# Nanobody mutations against a cupin barrel protein

The target is Cupin 2 conserved barrel domain protein.

Target sequence: MDITRNCSQPSTEGPGEYFTGSARIDRLFDSQDEARAAAASVTFEPGARTAWHTHPLGQRLIVTCGCGLVQREGGEIEQILAGDVVWFSPGEKHWHGTTPDKAMTHIAIQEEQDGEVVTWLEHVTDEEYDPEVES

Starting nanobody, numbered sequentially: QVQLVESGGGLVQAGGSLRLSCGASGTTSIPDPMGWYRQASGKQRELVASIMSGGPTYYADSVKGRFTISRDNAKNTVYLQMNSLKPEDTAVYYCKAILYRNFRFDNYWGQGTQVTVSS

The two are predicted to dock like this:
Amino acid sequence: MDITRNCSQPSTEGPGEYFTGSARIDRLFDSQDEARAAAASVTFEPGARTAWHTHPLGQRLIVTCGCGLVQREGGEIEQILAGDVVWFSPGEKHWHGTTPDKAMTHIAIQEEQDGEVVTWLEHVTDEEYDPEVES
Amino acid sequence: QVQLVESGGGLVQAGGSLRLSCGASGTTSIPDPMGWYRQASGKQRELVASIMSGGPTYYADSVKGRFTISRDNAKNTVYLQMNSLKPEDTAVYYCKAILYRNFRFDNYWGQGTQVTVSS
């Protein structure tokens, strides 16, 4: 039995290749032995979001603080709140982040399949993210 | 151990073309993204082009329309086709790759290849 204390691990900044705006990544656990899941707590500063992406074995989000946004390809942008749990199916193109004016934190959980955990796609444009502020 | 090996640099006259290639070895994972940076003498290193394993590309404004990035995911190799070269494209060109594992982002750089464009 191992206990990892909160905030005991170094934080990293989400790379601009995968994120728009500022995101902080706090790793929680790695895949180990036969267990394939890995998790991190990700904090998005106002306006920040991931690029579009897919996961071969899906992705689960657990919103721990604030309110954020999610969207699947072909769907509407939907709000997520602290306490919500989101499931993105394997191969489902999606993005997640926070609102233009509020921070959000979620845990992300994903699994590795044959050395692959994610396929990153295009960045979410400002028009896609918030079309009502285009003007 | 992951290694990036660039090739294809050299001396070319203005208006000419070169094709750079960079192979990633020592990994079975697909690097994502892969891309090219350049550093001219006395300047900061700048992003030239990048490409995601899923296909999306990025180009710096100074090379848009002249350079084309592509990749072969089966070979973990990225290519930069450089057309209509100008003396200001003279720089050392570096390949960069990111390996993502368990929310860890490992950055790898090649040793660089010189591109010199004479007027």

No experiment stands behind these structures or binding outcomes; all are predictions.

## I30R+S53K+I98R+N102W

Binder I30 and S53 graze target E116 and T119, I98 rests on target E17, and N102 contacts target D30, S31 and A38. Swapped into the starting design, these mutations leave predicted binding about level, so the start remains the incumbent. K53 and R98 form salt bridges with target E116 and E17, and W102 spreads over a wider patch. Binder K96 loses its bridge to E17, perhaps offsetting the gains.

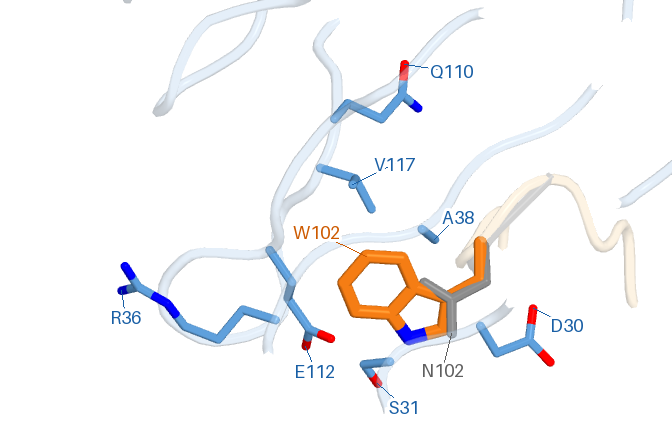
N102W with target S31, A38 and E112 (old side chain gray, new orange, target blue). In every panel, a dashed line is a polar contact in that particular model; the text follows the consensus of the predictions, so the two can differ.

## P33G+Y100R+F103R

Binder P33 touches target E17 and Y18, Y100 hydrogen-bonds to target Q110, and F103 lies across target strand residues R27, A38, A39, A40, A108 and Q110. The mutant's predicted engagement fades sharply. No reliable pose emerges; arginine plausibly suits the alanine patch poorly.

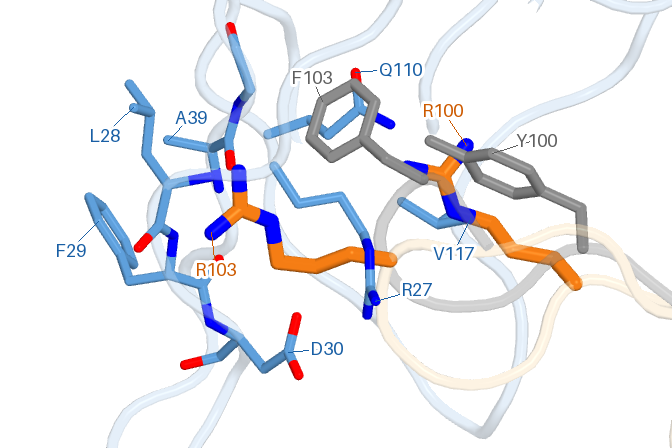
F103R+Y100R laid onto the incumbent's pose, with target R27, A40 and Q110.

## I30Y+N102K+F103E

Binder I30 skims target E116, N102 hydrogen-bonds to target S31, and F103 covers the alanines. The computed outcome is a large loss. The mutant cannot be placed confidently, though burying a charge at 103 is a possible cause.

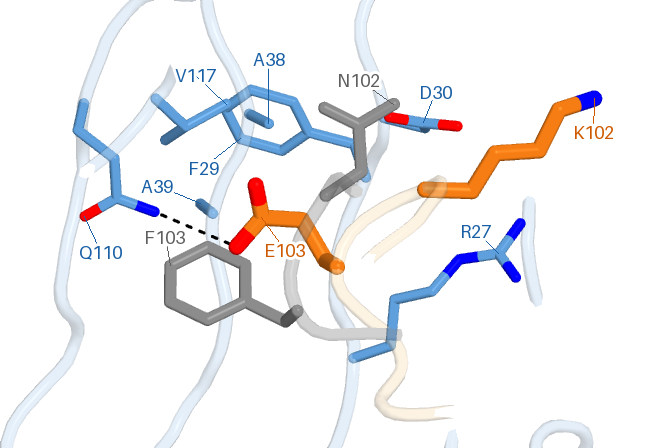
F103E+N102K with target R27, D30 and A38.

## S29D+P33L+K96M+F103Y

Binder S29 brushes target G115, P33 and K96 both meet target E17, and F103 sits on the strands. Against the incumbent, predicted binding is far weaker. With the pose uncertain, contacts cannot say whether removing K96's charge, adding a hydroxyl at 103 or something else is responsible.

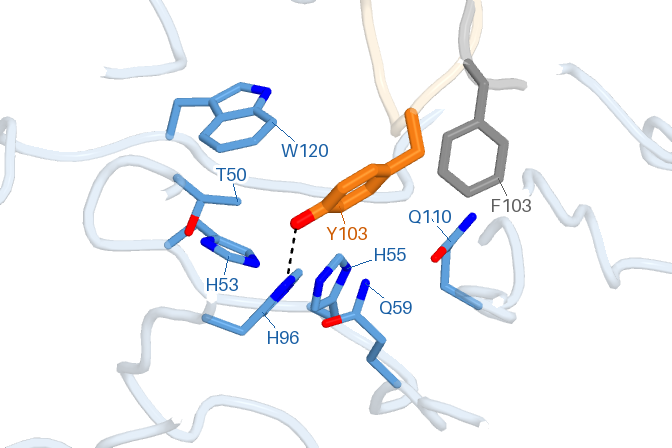
F103Y with target H53, H55 and Q110.

## I30L+M52D+Y100P+F103L

Binder I30 lies near target E116, M52 leans on target W120, Y100 on target V117 and V118, and F103 on the alanines. The modelled consequence for complex formation is a severe loss. No dependable arrangement results. Proline may distort CDR3, and the mutations together strip away considerable nonpolar surface.

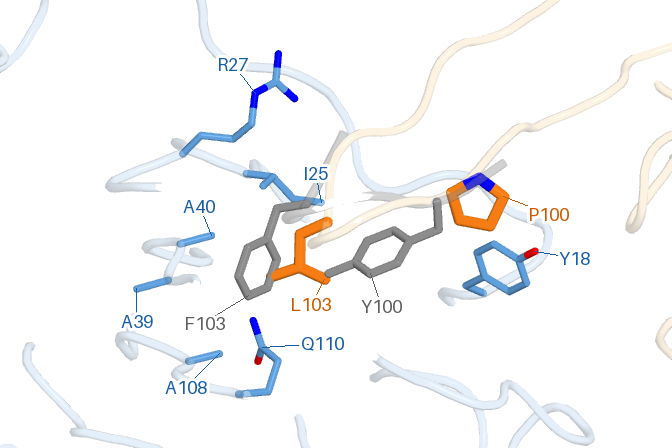
F103L+Y100P with target Y18, A40 and Q110.

## D32N+N102H+R104I+F105I

Binder D32's backbone bonds to target Y18, and N102 to target S31. Binder R104 sits near the like-charged target R27, while F105 covers target P15, Y18 and I25. Introduced into the incumbent, the mutations produce a large predicted loss. The pose is unresolved, and any relief of charge repulsion is apparently insufficient.

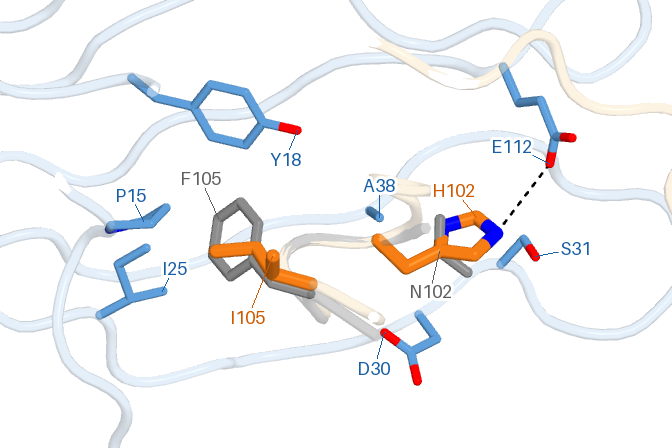
N102H+F105I with target P15, Y18 and S31.

## D32F

Binder D32, in CDR1, hydrogen-bonds through its backbone to target Y18. Swapping in phenylalanine impairs predicted binding. F32 finds no stable partner, and new contacts elsewhere do not compensate. Aspartate may help hold the loop in shape.

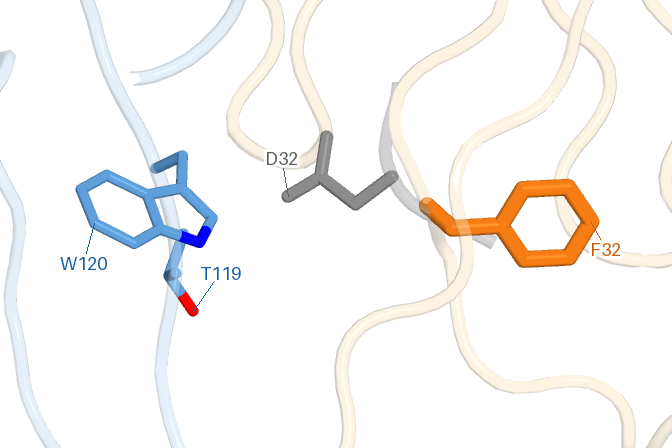
D32F with target T119 and W120.

## M52Y

Binder M52, in CDR2, rests against target W120. The mutant's predicted engagement intensifies, and it becomes the incumbent. Y52 retains W120 while touching target E17 and hydrogen-bonding to its backbone; binder R101 also gains a salt bridge to target E112. Tyrosine probably fits because it offers both a ring for packing and a hydroxyl for the neighboring loop.

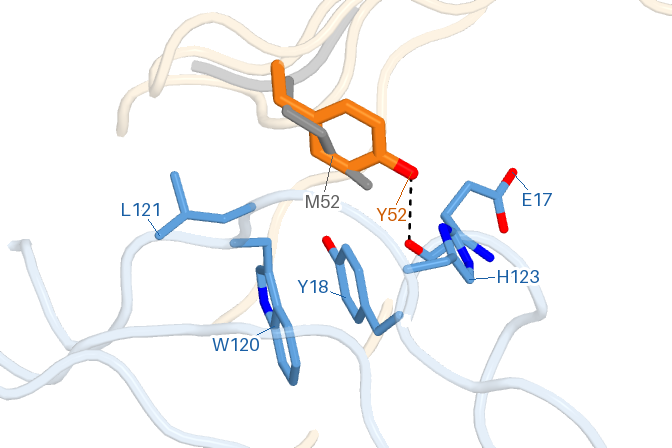
M52Y with target E17, Y18 and W120.

## Y52P+Y58F+F103M+R104P

Binder Y52 spans target E17 and W120, Y58 hydrogen-bonds to target H123, F103 covers the alanines, and R104 now pairs with target D30. The predicted outcome is a heavy loss. No trustworthy pose remains; the prolines may bend both loops, and F58 lacks the bonding hydroxyl.

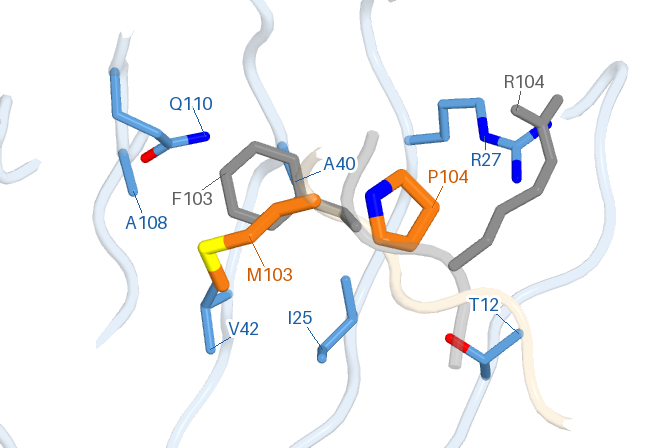
F103M+R104P with target R27, A40 and A108.

## F103V

Binder F103 stretches from target R27 across the alanines to Q110. Versus the incumbent, computed binding is much weaker. V103 keeps target R27 and A38 through A40 but misses A108 and Q110, and binder R101 and N102 also shed contacts. This lone mutation suggests that the site needs reach as well as hydrophobicity.

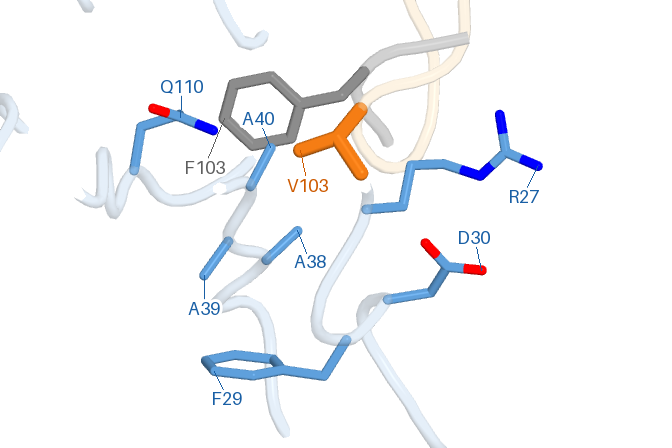
F103V with target R27, A38, A40 and Q110.

## P31L+Y100F+F103W+F105V

Binder P31 has no lasting contact. Y100 meets target Y18, Q110, V117 and V118, F103 the alanine patch, and F105 target P15, Y18 and I25. The predicted consequence for complex formation is a gain, making this the incumbent.

W103 extends to target I25 and V42, and F100 keeps its packing without the Q110 hydrogen bond. V105 retains only P15, while L31 still has no steady partner. The broader ring at 103 may help, but no mutation is isolated.

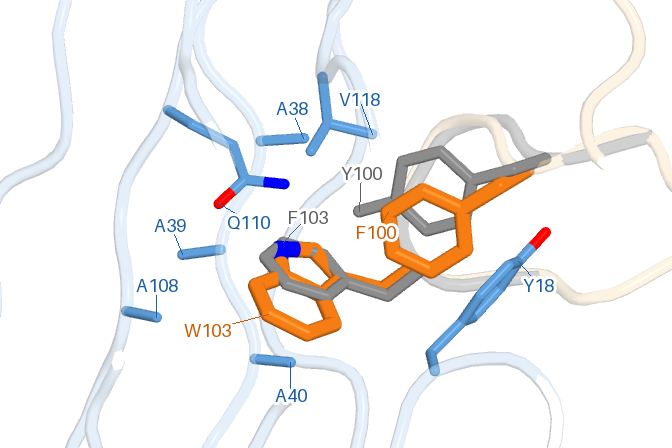
F103W+Y100F with target Y18, A40, Q110 and V118.

## T28R

Binder T28 only brushes target D114 and G115. Introduced into the incumbent, T28R produces essentially no change in predicted binding and is not kept. R28 grazes G115 without bridging to D114, probably too peripheral to matter.

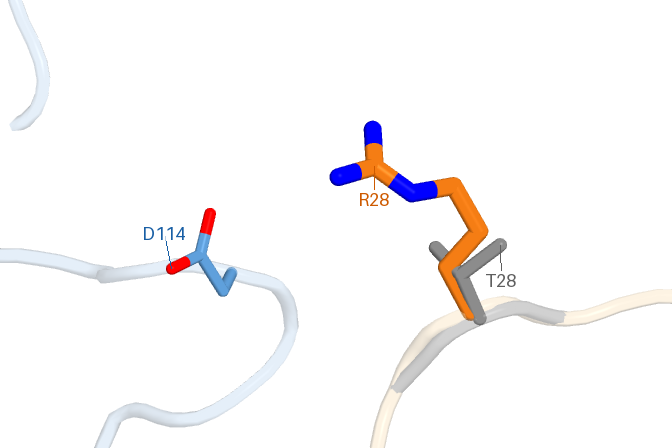
T28R with target D114.

## I98V

Binder I98 presses against target E17. Swapped into the incumbent, valine weakens modelled binding. V98 scarcely reaches target E17 and Y18, suggesting that losing one carbon loosens useful packing.

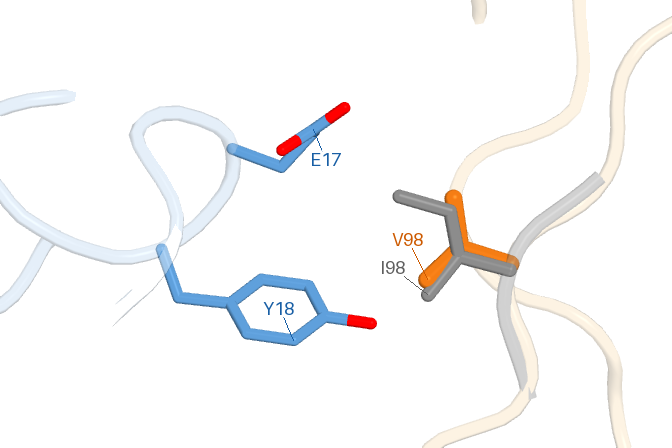
I98V with target E17 and Y18.

## T28K+S29F+W103F

Binder T28 skims target D114 and G115, S29 rests on G115, and W103 covers the extended alanine patch. Predicted engagement strengthens, and the mutant becomes the incumbent. F29 contacts target E112 as well as G115, K28 stays marginal, and F103 gives up target I25 and V42. The added packing at 29 is a plausible cause, though it is not tested alone.

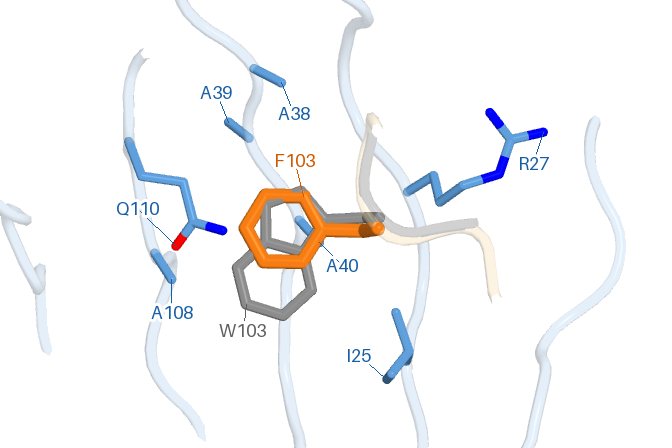
W103F with target I25, R27, A40 and A108.

## Y52M+P56A+N102G

Binder Y52 contacts target E17 and W120, P56 target L121 and E122, and N102 target D30 and S31. The expected outcome for engagement is a large loss. M52 keeps only E17 packing, A56 only E122, and G102 loses the S31 hydrogen bonds. CDR1 also loses contacts, so the smaller side chains may loosen the whole interface.

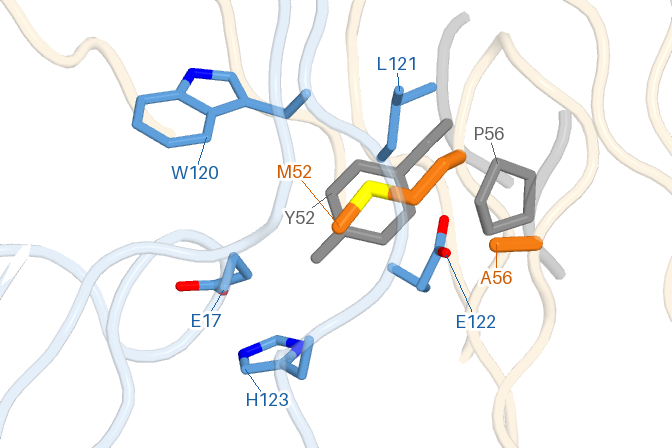
Y52M+P56A with target E17, W120, L121 and E122.

## T28K+S29F+P31L+M52Y+Y100F+F105V

The best design carries these mutations, with position 103 back at phenylalanine. It is predicted to bind far better than the start, through a confidently modelled interface.

Final sequence: QVQLVESGGGLVQAGGSLRLSCGASGTKFILDPMGWYRQASGKQRELVASIYSGGPTYYADSVKGRFTISRDNAKNTVYLQMNSLKPEDTAVYYCKAILFRNFRVDNYWGQGTQVTVSS

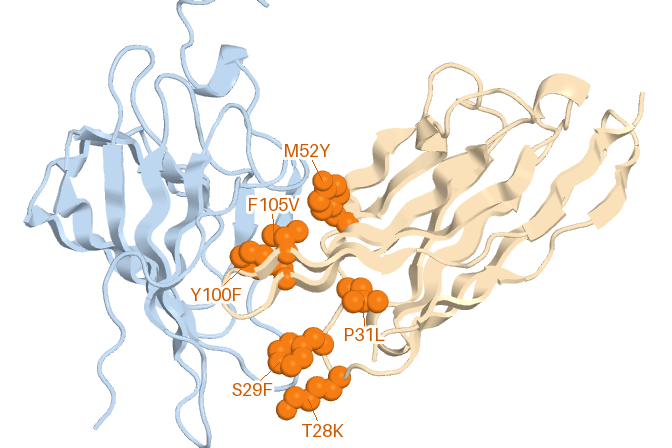
The final complex, target pale blue and binder pale orange, with side chains that differ from the start as orange spheres.

## What the predictions favor

The predictions favor phenylalanine or tryptophan at binder 103, spanning the target's alanine-rich strands. Around target E17, Y18 and W120, they favor binder tyrosine at 52, isoleucine at 98 and aspartate at 32. A ring at 100 serves without its hydroxyl.

The best design also packs binder F29, P33 and P56 against the target and makes polar contacts through K96, R101, N102 and R104, although their individual contributions are untested.

The clearest changes to avoid are valine at 103 or 98 and phenylalanine at 32. Charges at 103 and new loop prolines are suspect, but appear only in combinations. Extra contacts alone do not guarantee better predicted binding.